The target is a Phd/YefM antitoxin from a type II toxin-antitoxin system of Arenicella, possibly just one domain of it. The site spans an exposed strand edge, the helices on either side and the N-terminal tail.

Target sequence: MHTMERIDYLTAQEYLARTMRRVCETEQAITIDGAGKDQVVMLPVAQYELIRQCLVNSSLSDADSNVAKDSAKLVE

Starting 69-residue minibinder: MSQLEFLKELANKLKNQKLSPSEAERRVKRGKQIFRDLMSDEDEEEISKFEIPIIPIGGQFIFVVRRKN

Predicted complex (target, then binder):
Amino acid sequence: MHTMERIDYLTAQEYLARTMRRVCETEQAITIDGAGKDQVVMLPVAQYELIRQCLVNSSLSDADSNVAKDSAKLVE
Amino acid sequence: MSQLEFLKELANKLKNQKLSPSEAERRVKRGKQIFRDLMSDEDEEEISKFEIPIIPIGGQFIFVVRRKN
């Protein structure tokens, strides 16, 4: 059902615009393999925003250690 | 792996990533070069309809695909 799609580098190169459109339309991430030792993940912006929210919520989820409060952990 | 678990893994990697400013700059340049190598002249007009922030993450790159407008 929610299977992560993976495509190789040559396929991504040949169909880049279609792949980007598909990412936006399906809202599903796609992994591109074979860019040397680097791996690329294409994410729709909505998924990236969820990741950013998870980072913020992790700070809130530290409620048990909220006595330490604060760390004023820099989010910049 | 499910999409949710994948997103949680990425979030954890970003949380734990520690790049100095110079390392971050070098990684971003590498990510931009990878994207340029993927792009052809034929795709350029269609791709110009998207904004694609590039975020380095633990030996990988995230290309955040955002349609303009």
């Amino acid at each position: 059902m929610h299977t992560m799609e993976r495509i190789d580098y040559l396929t991504a190169q040949e169909y880049l615009a279609r792949t980007m459109r598909r990412v936006c339309e399906t809202e599903q991430a796609i992994t591109i393999d074979g860019a040397g030792k680097d791996q690329v993940v294409m994410l729709p912006v909505a998924q990236y925003e969820l990741i950013r929210q998870c980072l913020v919520n992790s700070s809130l989820s530290d409620a048990d250690s909220n006595v330490a409060k604060d760390s004023a952990k820099l989010v910049e | 792996m499910s999409q949710l678990e994948f997103l949680k893994e990425l979030a954890n990697k970003l949380k734990n990533q520690k790049l100095s400013p110079s390392e971050a700059e070098r990684r971003v340049k590498r990510g931009k070069q990878i994207f340029r190598d993927l792009m052809s002249d034929e795709d350029e007009e269609e791709i110009s309809k998207f904004e694609i922030p590039i975020i380095p993450i633990g030996g990988q790159f995230i290309f955040v695909v955002r349609r303009k407008n």

All structures and binding outcomes here are computed predictions, with nothing measured in an assay. Each mutant is built on and compared with the reference, meaning the best design so far. Replacements are always in the binder.

Gly59 to Glu with Gln60 to His leaves predicted affinity for the target as is. Glu59 only grazes target Asp38, while His60 still rests on target Gln39 and hydrogen bonds to its backbone. One polar contact seems to stand in for another, and the starting design remains the reference.

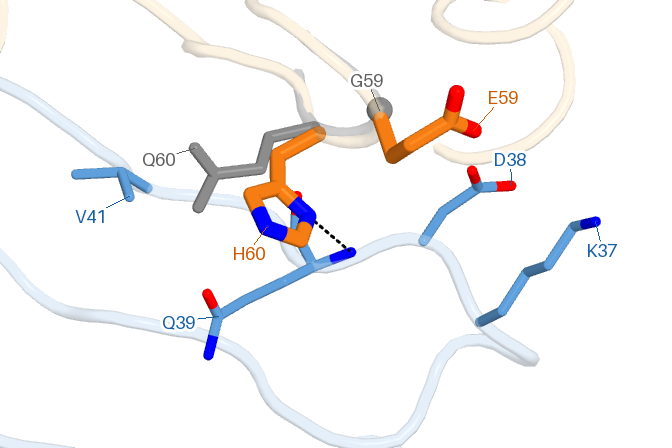
Gln60 to His and Gly59 to Glu near target Lys37, Asp38, Gln39 and Val41, with old side chains gray, new ones orange and target residues blue. Only one of the repeated predictions is pictured each time, with dashes for its possible hydrogen bonds; the text follows the consensus of the predictions, so the two can differ.

For Ala11 to Pro with Arg27 to Met, computed affinity is flat. Pro11 packs against target Ile51 and Leu55, which alanine hardly reached, but binder Leu10 loses target Leu43. Met27 has no lasting contact where arginine brushed target Asp38. Neither is kept.

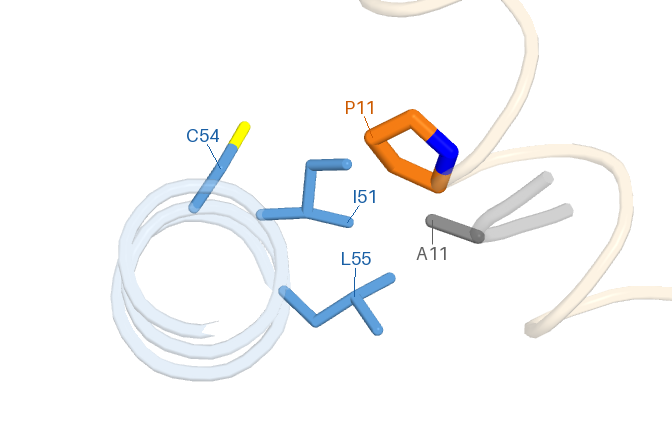
Ala11 to Pro beside target Ile51, Cys54 and Leu55.

Under Leu10 to Ile and Phe61 to Tyr, modelled affinity does not move. Ile10 holds target Ile51 but lets go of Leu43. Position 61 pairs with target Gln39 and Val41 through its backbone, which probably explains why an added hydroxyl is tolerated. The reference stands.

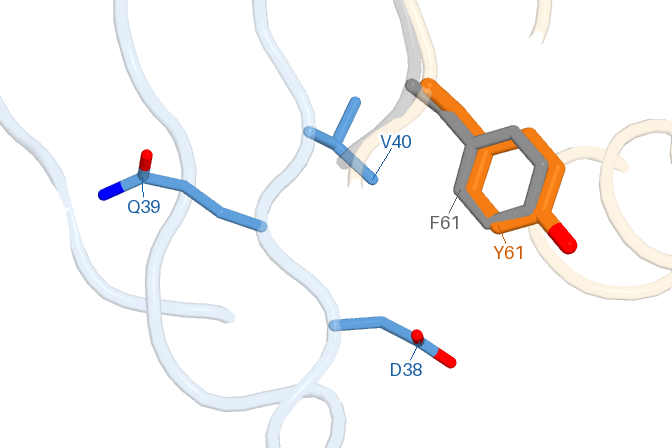
Phe61 to Tyr beside target Asp38, Gln39 and Val40.

Ala11 to Trp with Arg30 to His leaves expected affinity about the same. The large indole lies against target Ile51, Arg52 and Leu55, while His30 gives up the salt bridge to target Asp38. Gain and loss may cancel, or both may be minor. Neither carries forward.

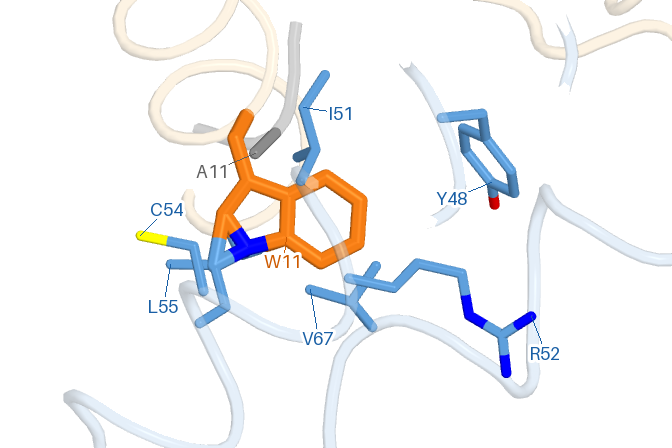
Ala11 to Trp among target Tyr48, Ile51, Arg52, Cys54 and Leu55.

With Phe35 to Tyr and Val65 to Tyr, predicted affinity is sharply down. In the reference, Phe35 covers target Leu16 and Met20, and Val65 nestles among target Met20, Val23, Cys24 and Met42. The mutant cannot be placed reliably, so its contacts are unknown. Crowding at 65 or a buried hydroxyl at 35 could disrupt this greasy patch, and the pair is rejected.

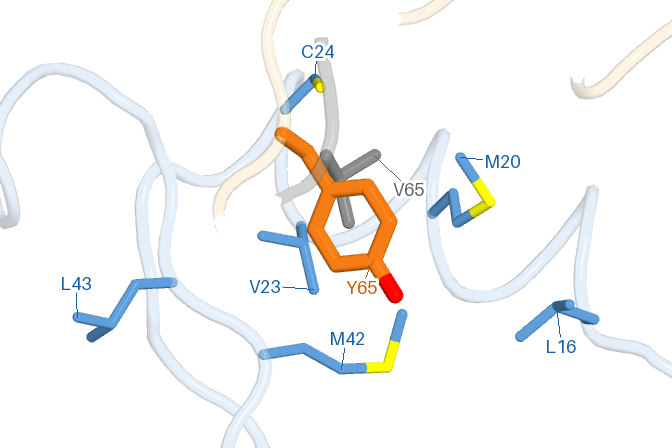
Val65 to Tyr among target Leu16, Met20, Val23, Cys24, Met42 and Leu43.

Under Asp41 to Arg and Gly59 to Pro, computed affinity moves upward. Asp41 had no stable partner, whereas the longer, positive Arg41 lies along target Gln13 and forms a salt bridge with Glu14. Binder Ser40 also gains a hydrogen bond to target Gln13. Pro59, like glycine, only skims the target, though it may stiffen its loop. The contacts point toward arginine without isolating it, and this mutant becomes the reference.

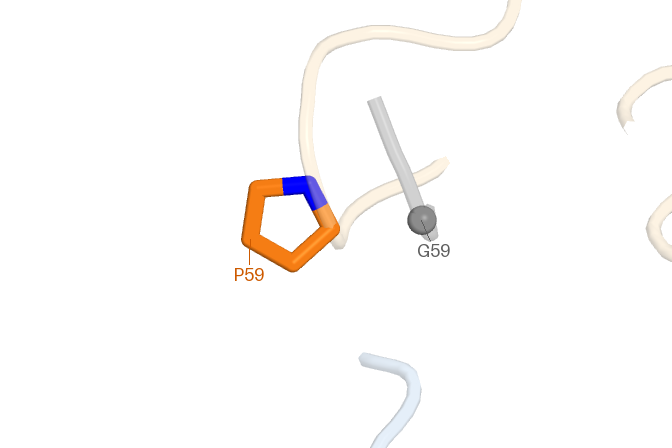
Gly59 to Pro, with no target residue near enough to draw.

Glu42 to Gln with Pro59 to Glu leaves predicted affinity unchanged. Glu42 hydrogen bonds to the backbone of target Ala17, and Gln42 reaches the backbone of target Gln13, Glu14 and Leu16 as well. Position 59 stays peripheral. Neither the negative charge at 42 nor the proline looks essential, and the reference stays.

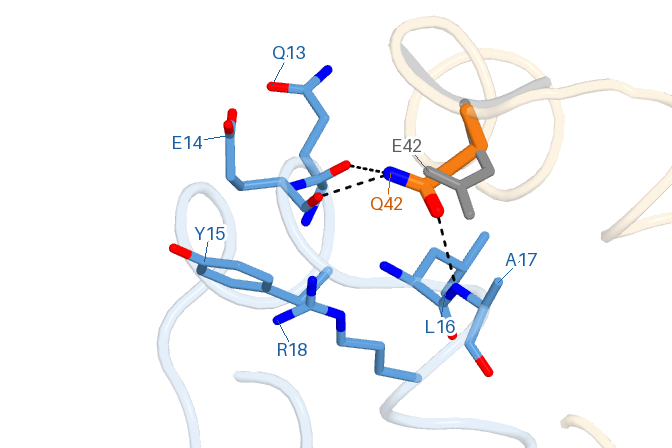
Glu42 to Gln beside the target stretch from Gln13 to Arg18.

For Val28 to Met with Pro53 to Thr, modelled affinity comes out level. Met28 finds target Ala68, while Thr53 loses proline's contact with target Leu74. These partners lie toward the target's C-terminus, outside the main site, and the exchange is not kept.

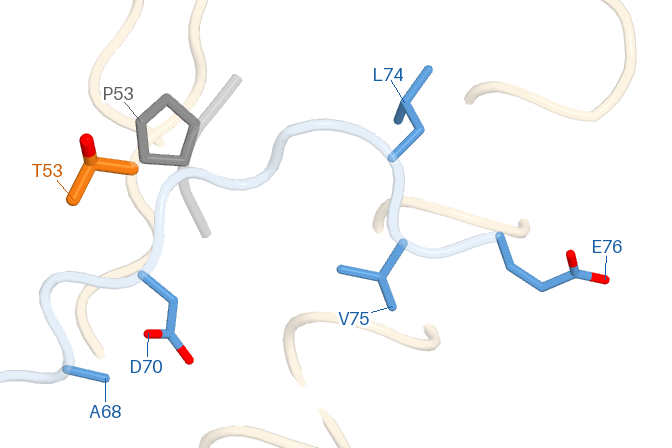
Pro53 to Thr near target Ala68, Asp70, Leu74, Val75 and Glu76.

Under Phe50 to Tyr and Gln60 to Phe, expected affinity rises. Tyr50 stays on target Met20 and Cys24, with less contact to Arg21. Phe60 trades a hydrogen bond for ring packing across target Gln39 and Val41. Farther off, binder Met1 and Gln3 form backbone hydrogen bonds with target Met4 and His2. Better coverage of the strand and tail may explain the gain, and this is the new reference.

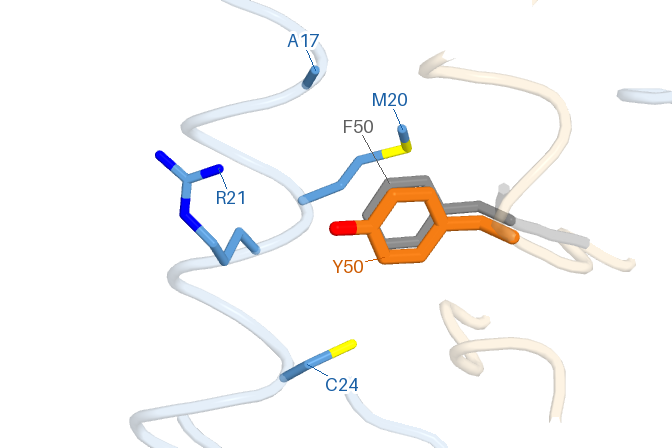
Phe50 to Tyr beside target Ala17, Met20, Arg21 and Cys24.

Tyr50 to Phe with Arg67 to Gln makes no real difference to predicted affinity. Phe50 lies on target Met20, Arg21 and Cys24, and position 67 is marginal with either side chain. The hydroxyl seems dispensable, hinting that Phe60 mattered more in the previous mutant. The reference keeps Tyr50 and Arg67.

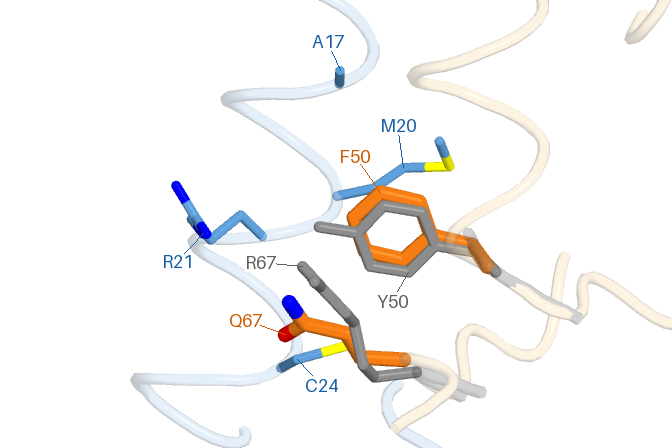
Tyr50 to Phe and Arg67 to Gln near target Ala17, Met20, Arg21 and Cys24.

With Ala11 to Asn and Glu42 to Lys, computed affinity is down. Asn11 remains at the fringe of the hydrophobic patch around target Ile51. Lys42 shifts to target Glu14, abandoning glutamate's hydrogen bonds to the backbone of target Leu16 and Ala17. Binder Asp37 and Ser40 also lose their bonds to target Gln13. A disturbed polar network is a plausible cause, though Asn11 may contribute. Both are dropped.

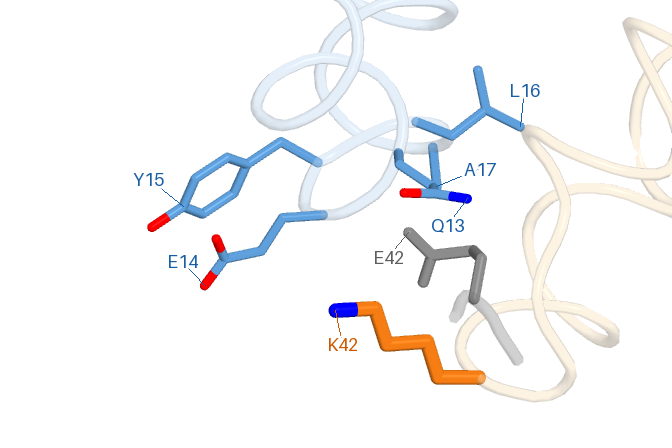
Glu42 to Lys beside target Gln13, Glu14, Tyr15, Leu16 and Ala17.

Under Lys32 to Arg and Arg36 to Lys, modelled affinity holds steady. Both preserve charge, and neither position engages the target consistently before or after. The reference is unchanged.

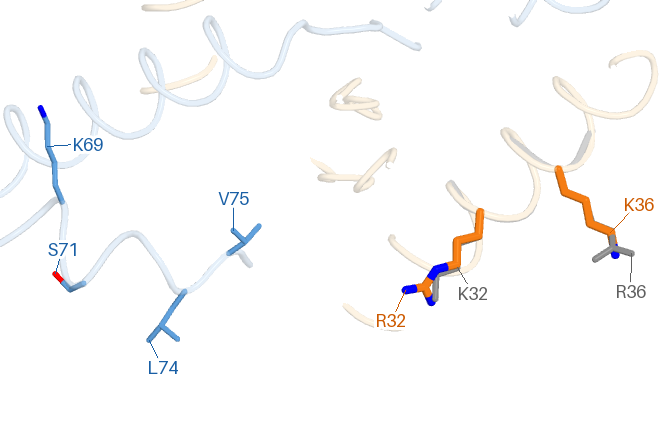
Lys32 to Arg and Arg36 to Lys, with target Lys69, Ser71, Leu74 and Val75.

Met1 to Gln with Glu44 to Pro improves predicted affinity for the target. Gln1 keeps the backbone hydrogen bond to target Met4, and position 44 has no lasting target contact either way. Binder Ile34 picks up target Val40, but the contacts do not really explain the gain. Proline might steady the start of the binder's third helix. This mutant takes over as the reference.

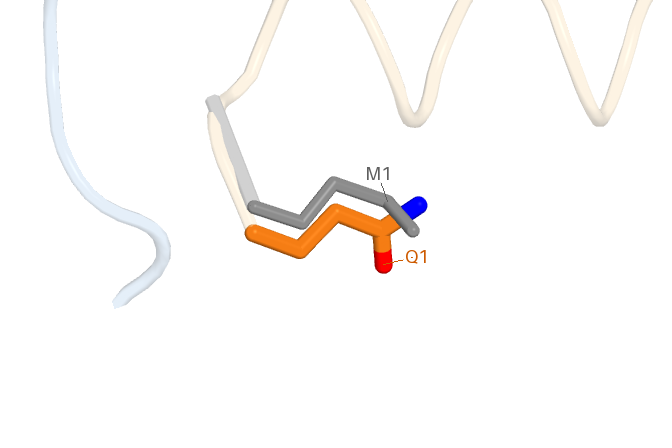
Met1 to Gln, with no target residue close enough to show.

For Phe6 to Leu with Ala11 to Val, expected affinity is flat. The smaller Leu6 retains target Met4 but loses Val41, while Val11 adds packing on target Ile51, Cys54 and Leu55. Once again a larger hydrophobic residue at 11 comes with no net benefit, and neither replacement is kept.

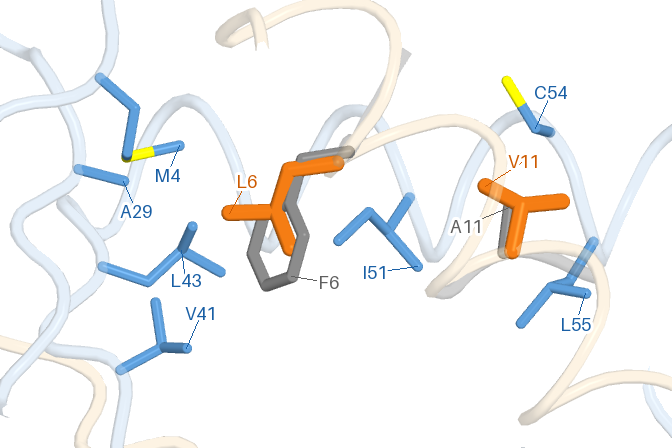
Phe6 to Leu and Ala11 to Val near target Met4, Val41, Leu43, Ile51, Cys54 and Leu55.

Under Ser2 to Glu and Glu42 to Pro, computed affinity falls steeply. Glu2 loosens serine's contact with target Met1. Pro42 leaves target Leu16 and Ala17 altogether, while binder Asp37 loses a hydrogen bond to target Gln13 and binder Phe35 slips off target Met20. Proline may distort this loop and displace its neighbors, although Glu2 could share the blame. The mutant is discarded.

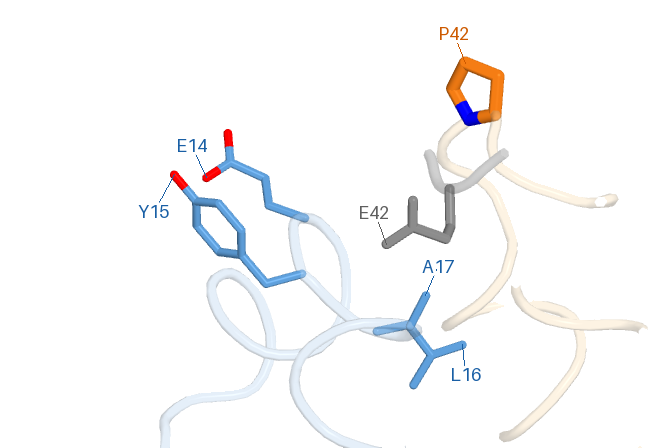
Glu42 to Pro beside target Glu14, Tyr15, Leu16 and Ala17.

Glu42 to Ser with Tyr50 to Phe leaves modelled affinity where it was. Phe50 covers the same target residues as tyrosine. Ser42 loses the hydrogen bonds to the backbone of target Leu16 and Ala17, so their absence alone is unlikely to explain the lysine and proline mutants. Unlike those, this one preserves the bonds from binder Asp37 to target Gln13. The reference stays.

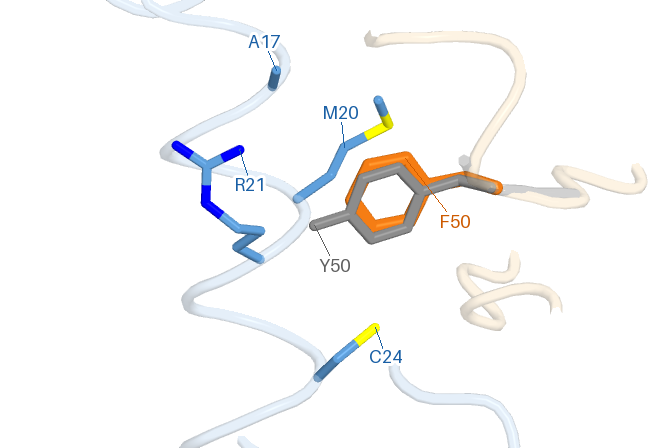
Tyr50 to Phe against target Ala17, Met20, Arg21 and Cys24.

With Leu7 to Ile and Lys15 to Asp, predicted affinity goes down. Ile7 keeps target Gln47 and Ile51 and adds Leu50, and Asp15 still touches target Leu55. These contacts offer no clear explanation, though binder Ile34, Glu42 and Pro59 lose some of their hold. Both new residues favor helices less than the old ones, which may unsettle the binder's first helix. Neither is retained.

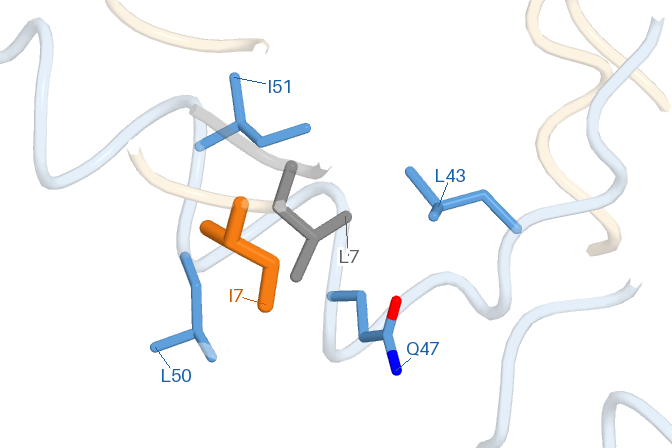
Leu7 to Ile among target Leu43, Gln47, Leu50 and Ile51.

Under Lys15 to Arg and Leu19 to Val, expected affinity does not shift. Arginine offers a long, positive side chain like lysine's and rests on target Leu55 in the same way. Position 19 stays clear of the target. The reference holds.

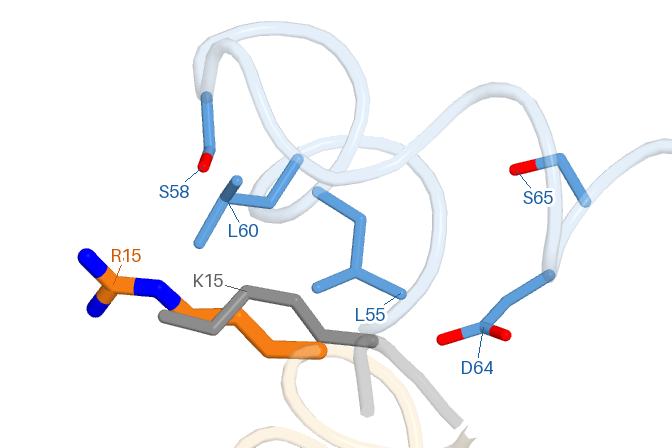
Lys15 to Arg near target Leu55, Ser58, Leu60, Asp64 and Ser65.

Gln3 to Ala with Pro59 to Gly weakens predicted affinity for the target. Gln3 fits among target His2, Met4, Gln28 and Ala29, with hydrogen bonds to Gln47 and the backbone of His2 and Ala29. Alanine merely grazes target His2. Gly59 swaps packing on target Gln39 for a backbone hydrogen bond. Losing the glutamine looks the likelier cause, but a floppier loop may also count. The pair is not kept.

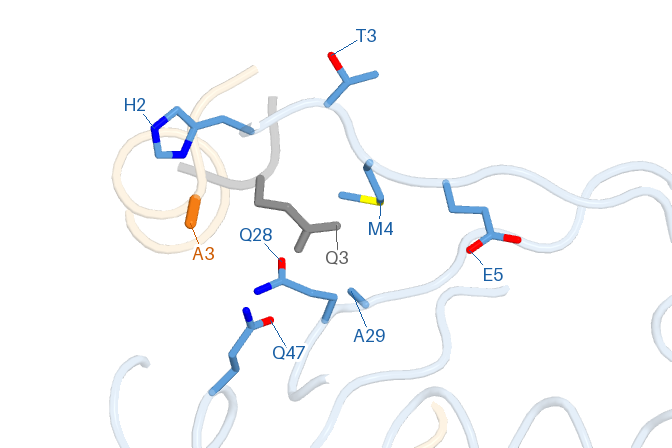
Gln3 to Ala among target His2, Thr3, Met4, Glu5, Gln28, Ala29 and Gln47.

The best design overall carries Met1 to Gln, Asp41 to Arg, Glu44 to Pro, Phe50 to Tyr, Gly59 to Pro and Gln60 to Phe. It is predicted to bind far better than the starting design, with a confidently modelled interface.

Final sequence: QSQLEFLKELANKLKNQKLSPSEAERRVKRGKQIFRDLMSREDPEEISKYEIPIIPIGPFFIFVVRRKN

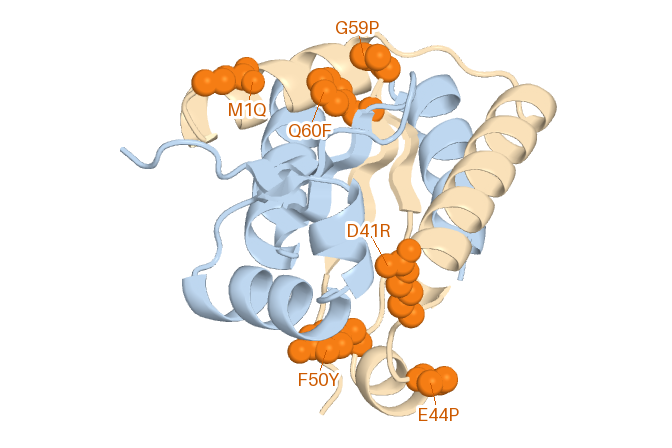
The final complex, with the target pale blue, the binder pale orange and side chains that differ from the start as orange spheres.

For this target, the predictions favor a binder strand whose residues 61, 63 and 65 pair by backbone with the target from Gln39 to Val45. Around target Leu16, Met20 and Cys24, they favor hydrophobic packing from binder Phe35, a compact Val65 and either Phe or Tyr at 50. Binder Leu7, Leu10 and Leu14 cover the target helix bearing Ile51 and Leu55, and an aromatic ring at binder position 60 appears to suit target Gln39.

At the polar edges, the favored arrangement has binder Gln3 reaching between the target's tail and Gln47, binder Asp37 and Ser40 bonding to target Gln13, and binder Arg41 facing target Glu14. Binder position 42 accepts Glu, Gln or Ser, and extra bulk at 11 shows no clear predicted advantage.

The predictions argue against tyrosines at 35 and 65 together, Pro or Lys at 42, trimming Gln3 to Ala, and combining Ile7 with Asp15. Every mutant changed a pair of residues, so these cautions about individual positions remain inferences.